Researcher: This site on methionine–tRNA ligase mixes greasy methionines and leucines with positively charged side chains and exposed loop backbone. How does a minibinder accommodate all three?

The target sequence is: MENNSAAAPSTTTEPTEVSAASSPVEEKTTITFDDFVKVELVVGQILEAEAVAGSEKLLKLRVDLGAERGERQILAGIAKHYPADEVIGRKIVVVANLKPRKMMGMLSEGMLLAASNSAGGLELINPGTTPAPGTRVS

The starting binder is: MRELIFKKNGKKYYLYEDKKGNYVLEIYEDGKIIKRFYTDIDMDDAKFRLFFLMQNNDGLTDEELIEFGFKEKVLQ

Predicted starting complex, target first:
């Protein structure tokens, strides 16, 4: 008894997954509060900024994260939206406990938060004027 | 399973580990795969690099992906 109809294996490259895979981004997962508190969001203040040679997109930032965390070098892909001299002095929100990463031969010790808008713009997340560098954001 | 990392400008970007343990980036447009890249960068770093590039940009170029450690493979 053979139920093998010898249908040619579908070599279509379309990975039309089962129905669940047809909408992979619409389904979000909730997290627990314990998951949320693992992320250290901290107020930082940009002390220095410069364009990165060989990159149209990167700024190299020196960021004050307060007395406990100190100053850090953070790379940010914001140069198309913010000239280097416009960001000096700004307070930002930083993910302070990401694994340090090397990009373009430079170490980045955190990640700033930014939000894009529907017009193709990008805005740095602003924690306001009074919180000091190093203040935990929650 | 394939994880959708982001979508932008009509393209969808999926990152996953294949059956051989390789990390694969697949790019879809109009429901069809248009590009495939492989990487030996671990999944956490690969996700970070994709997210980082997209934070500043309307989309990723092949040159940016290659510069950031992805290797293009010819589609069948």
């Amino acid at each position: 008894m053979e139920n093998n109809s010898a249908a040619a294996p579908s070599t279509t490259t379309e990975p039309t997954e089962v129905s669940a895979a047809s909408s992979p981004v619409e389904e979000k997962t909730t997290i627990t509060f314990d998951d949320f508190v693992k992320v250290e969001l901290v107020v930082g203040q940009i002390l220095e900024a410069e364009a990165v040679a060989g990159s149209e997109k990167l700024l190299k930032l020196r960021v004050d994260l307060g007395a406990e965390r100190g100053e850090r070098q953070i790379l940010a892909g914001i140069a198309k939206h913010y000239p280097a001299d416009e960001v000096i002095g700004r307070k930002i929100v930083v993910v302070a406990n990401l694994k340090p990463r090397k990009m373009m031969g430079m170490l980045s010790e955190g990640m700033l938060l930014a939000a894009s808008n529907s017009a193709g713009g990008l805005e740095l997340i602003n924690p306001g004027t009074t919180p000091a560098p190093g203040t935990r954001v929650s | 399973m394939r994880e959708l990392i982001f979508k932008k400008n009509g393209k969808k970007y999926y990152l996953y580990e294949d059956k051989k343990g390789n990390y694969v980036l697949e790019i879809y447009e109009d429901g069809k795969i248009i590009k495939r890249f492989y990487t030996d960068i671990d999944m956490d770093d690969a996700k970070f690099r994709l997210f980082f590039l997209m934070q500043n940009n309307d989309g990723l170029t092949d040159e940016e992906l290659i510069e950031f450690g992805f290797k293009e493979k010819v589609l069948q």

Modeller: Every complex here is a computed model, and every binding outcome a prediction rather than a measurement. Initially, F48, F51 and F52 in the binder's first helix cover a patch including target L58, M103 and M111. Binder D44 and D45 pair with target R101, and binder E64 with target K57. Each round makes substitutions in the best binder so far, the parent sequence, and is compared with it.

Researcher: Up, down or flat: how do Y28W, F52V, N56D and N57G affect binding?

Modeller: Predicted sharply up, making this the parent sequence. Loop residue D56 gains a salt bridge to target K57. The smaller V52 keeps target A76 and M103 but releases L58 and L75. W28 loses the tyrosine's contact with target P15, and G57 grazes target S116. The binder repositions, and no single substitution can take the credit.

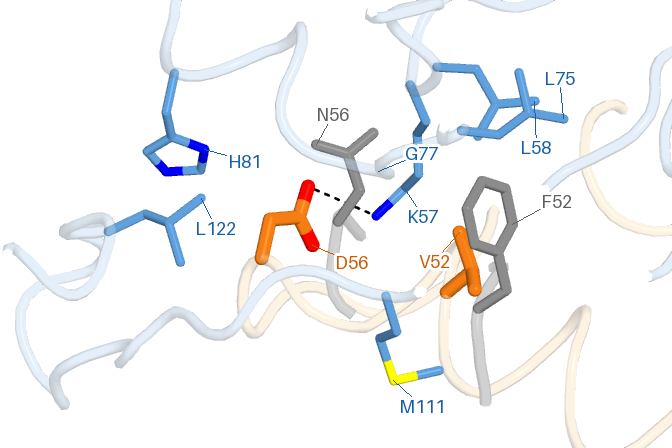
F52V and N56D near target K57, L58 and H81, with old side chains gray, new ones orange and target residues blue. Dashes in these pictures mark polar contacts in a single prediction; the discussion ignores those that don't recur across predictions.

Researcher: Is M1Y, R36H, D45M and G57S a gain, a loss or neutral?

Modeller: A large predicted loss. In the first helix, M45 merely rests against target R101, where aspartate forms a salt bridge. S57 hydrogen-bonds to the backbone of target G120, but D56 loses target K57. Y1 and H36 make little or no contact, so the lost charge pairs may be responsible.

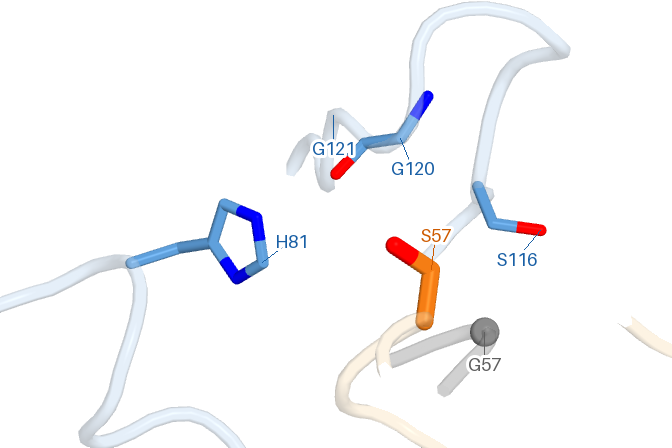
G57S near target H81, S116 and G120.

Researcher: What does D56V do to complex formation?

Modeller: It is predicted to be strongly disfavoured. Valine lies against target K57, K80 and H81 but cannot form aspartate's salt bridge. Binder E64 pairs with that K57 instead, apparently without compensating for a greasy side chain in polar surroundings.

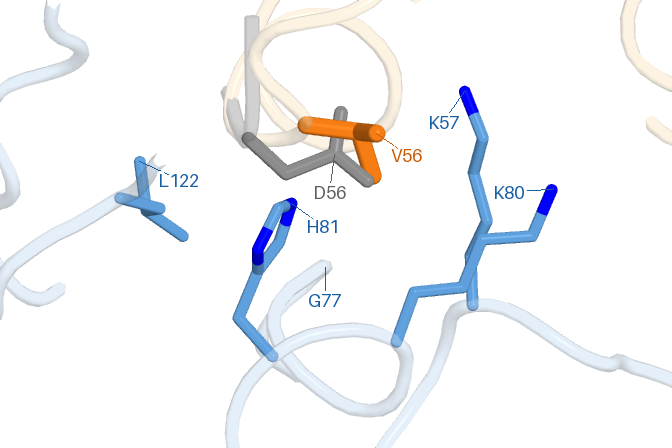
D56V near target K57, K80 and H81.

Researcher: Gain, loss or no change from V52N?

Modeller: A predicted loss. This helix position gives up contact with target A76 while gaining hydrogen bonds to the backbone of target L75 and G77. Those bonds may not repay the cost of stripping water from the amide.

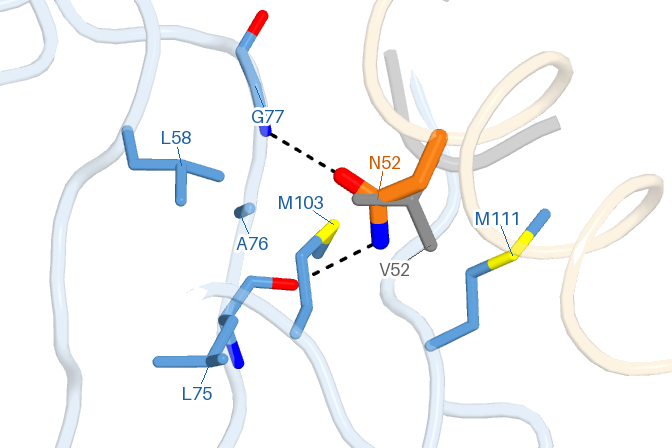
V52N near target L75, A76, G77 and M103.

Researcher: Is binding preserved, improved or reduced following I33V?

Modeller: Predicted to be preserved, and the parent sequence stays. Neither side chain, on the fourth strand, touches the target consistently.

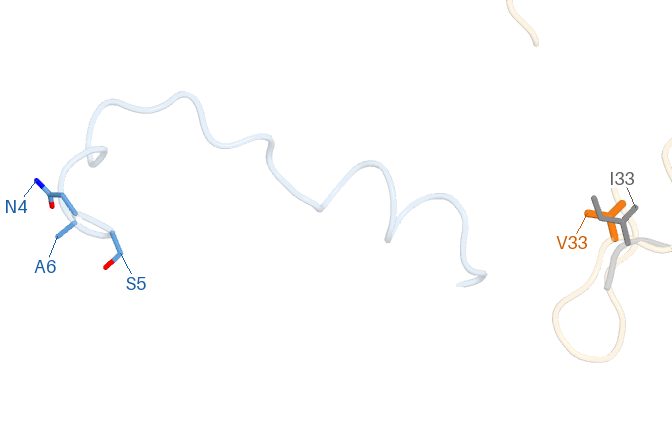
I33V near target N4, S5 and A6.

Researcher: Up, down or flat with E67K?

Modeller: Predicted up, and it is carried forward. In the second helix, glutamate only brushes target G54 and M104, whereas lysine lies against G54 and hydrogen-bonds to its backbone. A closer fit to that loop plausibly helps.

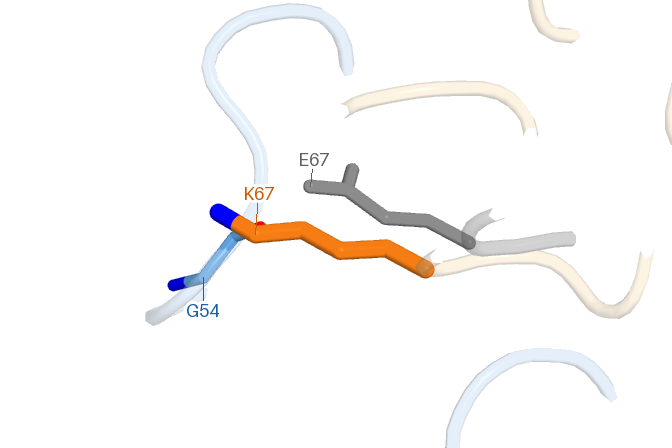
E67K beside target G54.

Researcher: How would you label E3N, K7R, L60A and E64D: gain, loss or neutral?

Modeller: A predicted loss. On the first strand, N3 lets go of target V25, while R7 gains a salt bridge to target E26. D64 still touches target K57, but the shortened loop residue A60 hardly reaches it. Reduced packing may outweigh the new charge pair.

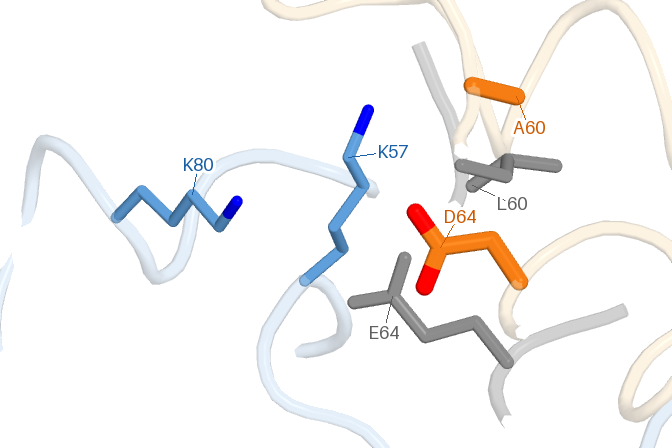
E64D and L60A near target K57 and K80.

Researcher: What is the outlook for complex formation with E63K?

Modeller: Predicted to be essentially unaffected, so it is not kept. Neither residue at this second-helix position engages the target. Binder K67 loses its hydrogen bond to target G54, suggesting that this particular bond is dispensable.

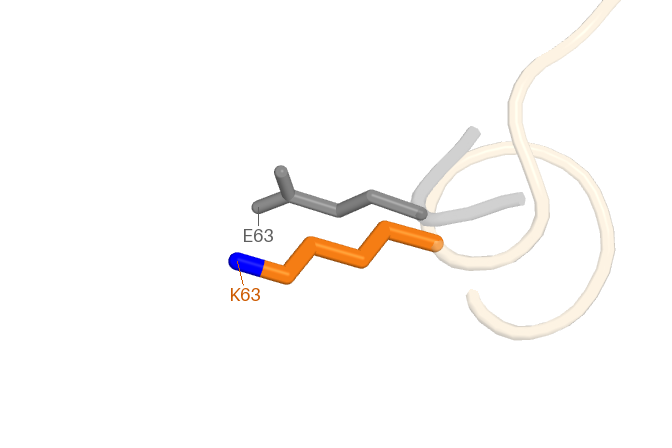
E63K, with no target residue close enough to draw.

Researcher: Gain, loss or no change from D56S?

Modeller: A predicted loss. Serine makes a backbone hydrogen bond with target G77, but the salt bridge to target K57 disappears. Binder L53, D58 and L60 also lose contacts with that lysine, so aspartate may anchor the whole loop.

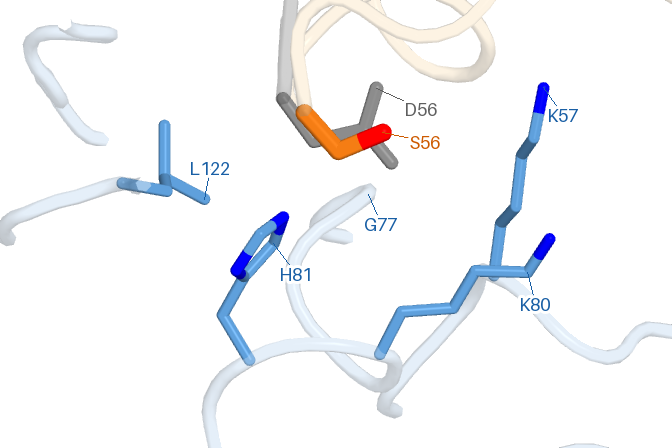
D56S near target K57, G77 and K80.

Researcher: Do L4F, D44E, K47A and D58E preserve, improve or reduce binding?

Modeller: They improve predicted binding, and all enter the parent sequence. E44 retains the salt bridge to target R101, F4 and A47 have no lasting contact, and position 58 loses its backbone hydrogen bond to target K57. These contacts hardly explain the gain. It may come from a shift that brings binder K12 and Y14 onto target P24, and W28 onto target S22.

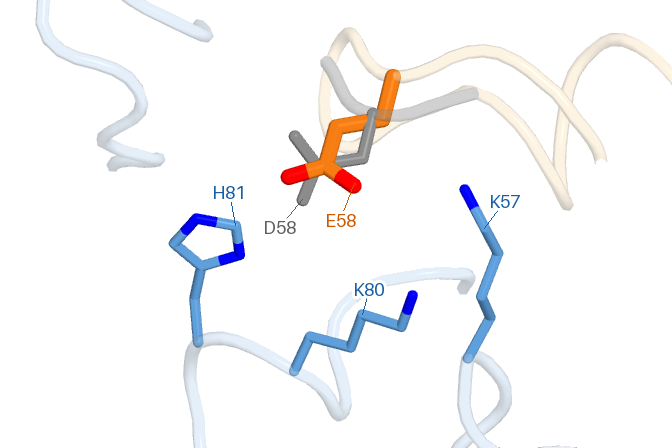
D58E near target K57, K80 and H81.

Researcher: Up, down or flat for V52N, L53G, D56L and G57S?

Modeller: Predicted far down, with no reliable placement of the binder. In the parent sequence, V52 covers target A76 and M103, L53 covers target K57 and L58, and D56 supplies a salt bridge. Replacing them together probably dismantles the centre of the interface.

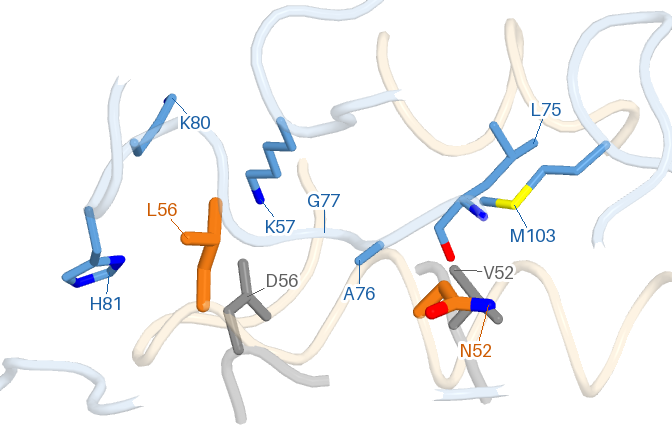
D56L and V52N near target K57, A76, H81 and M103.

Researcher: Gain, loss or neutral for F51V, L53Y, E58G and E64N?

Modeller: A large predicted loss, and the complex is too uncertain to assign new contacts. Valine may fall short of target M111, which F51 covers, while tyrosine may crowd the space L53 fills beside target K57 and L58. The other substitutions could contribute too.

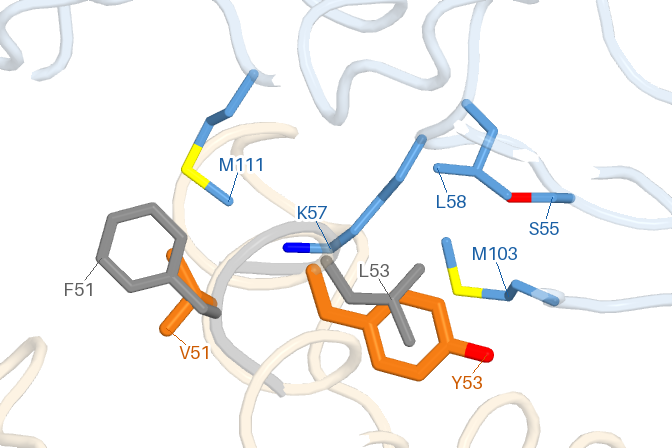
L53Y and F51V laid onto the parent sequence's pose, near target K57, L58 and M111.

Researcher: How does complex formation respond to D56E?

Modeller: It is predicted to be disfavoured. The longer glutamate hydrogen-bonds to the backbone of target A79, K80 and H81 but abandons target K57. Binder V52 and L53 lose backbone hydrogen bonds as well. Reach seems to matter here alongside charge.

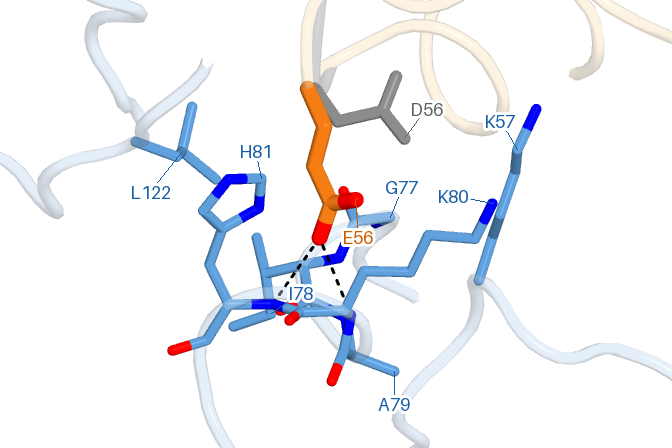
D56E near target K57, A79, K80 and H81.

Researcher: Gain, loss or no change from D42N, D45P, K67R and F68V?

Modeller: A large predicted loss, leaving no dependable binding geometry. Proline removes an acid that pairs with target R101 and may distort the first helix. Valine probably cannot span target S55, L58, M103 and M104 as F68 does. The individual effects remain unresolved.

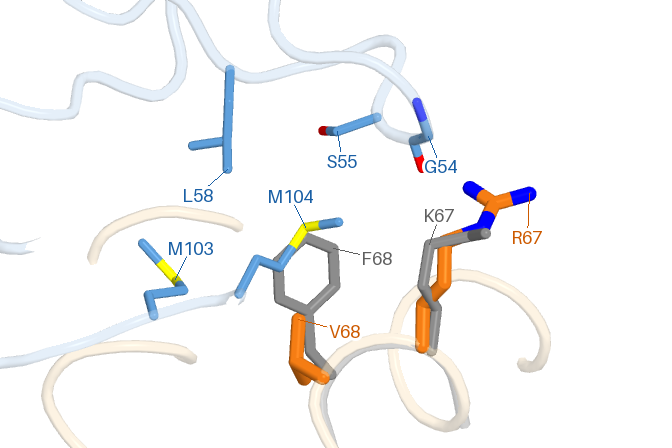
F68V and K67R laid onto the parent sequence's pose, near target G54, L58, M103 and M104.

Researcher: Is binding preserved, improved or reduced by E58D?

Modeller: Predicted to be preserved, and E58 stays. Either acid only skims target K57 and K80. This reversal suggests that D58E contributes little to the earlier gain.

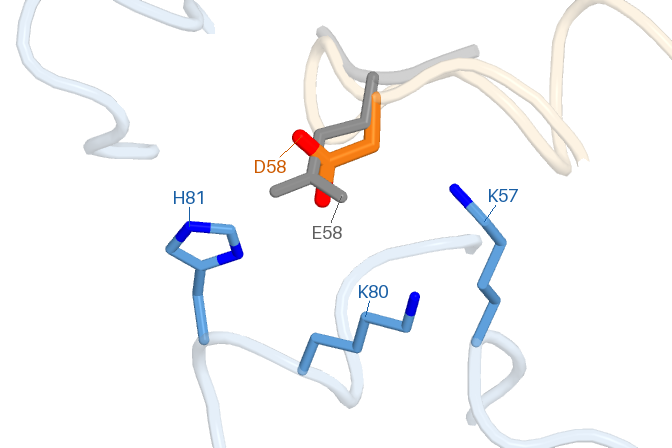
E58D near target K57, K80 and H81.

Researcher: Up, down or flat with F48V, G57A, E64D and K67R?

Modeller: Predicted steeply down. V48 keeps target R101 but loses the ring's contacts with target S108 and M111, and binder V52 and L53 lose backbone hydrogen bonds. A57 meets target G120, D64 pairs with target K57, and R67 bonds to target G54, but these additions apparently cannot offset a disturbed core.

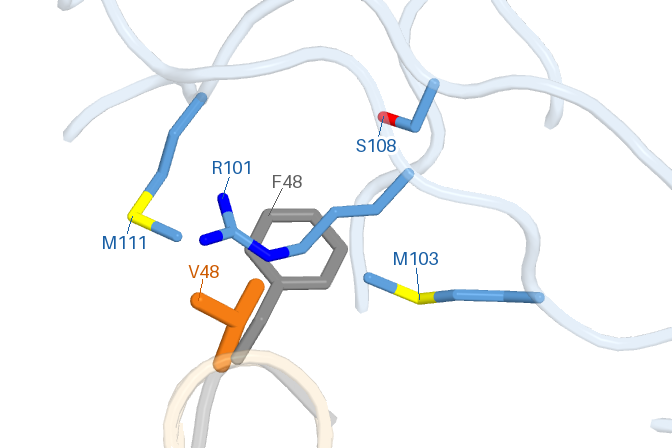
F48V near target R101, S108 and M111.

Researcher: Would you label I5Y, V52S, E58Q and F68D a gain, a loss or neutral?

Modeller: A large predicted loss. Y5 loses target P24 and E26, S52 loses target A76, and Q58 remains peripheral. D68 only brushes target M104, leaving the patch that phenylalanine covers. Lost hydrophobic packing is a likely shared cause.

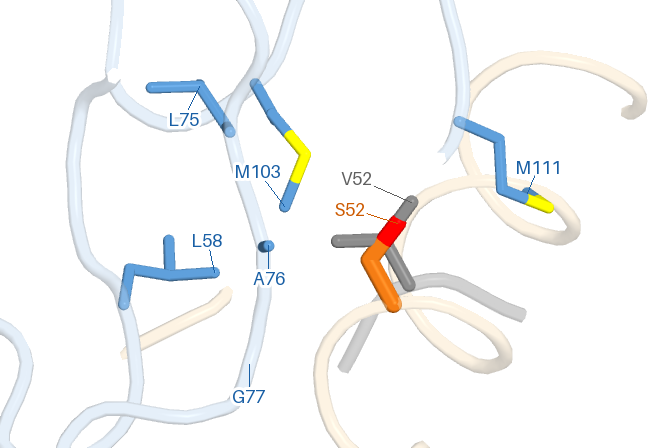
V52S near target A76, G77 and M103.

Researcher: Which design comes out best overall?

Modeller: The one carrying L4F, Y28W, D44E, K47A, F52V, N56D, N57G, D58E and E67K. It is predicted to bind far better than the starting binder, with a confidently modelled interface.

Its sequence is: MREFIFKKNGKKYYLYEDKKGNYVLEIWEDGKIIKRFYTDIDMEDAAFRLFVLMQDGEGLTDEELIKFGFKEKVLQ

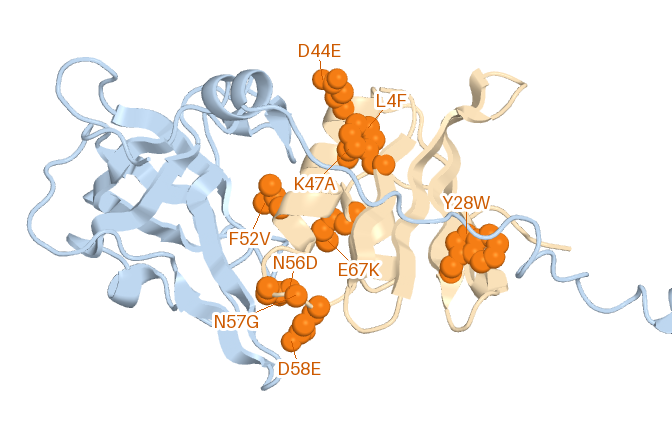
The whole final complex, with the target pale blue, the binder pale orange and side chains that differ from the start as orange spheres.

Researcher: What does this target want from a binder?

Modeller: The predictions favour a hydrophobic core over target L58, A76, M103 and M111, with aromatic rings at binder positions 48, 51 and 68, leucine at 53 and compact valine at 52. Of these, only position 52 is tested alone. Around the core, they favour acids at 44 and 45 facing target R101, lysine at 67 beside target G54, and especially the short aspartate at 56 paired with target K57. The binder's strands add packing around target P24, while positions 33, 58 and 63 tolerate the single substitutions tried.

They argue against shrinking the rings at 48, 51 and 68, making the core polar or replacing D56, even when the replacement offers extra hydrogen bonds.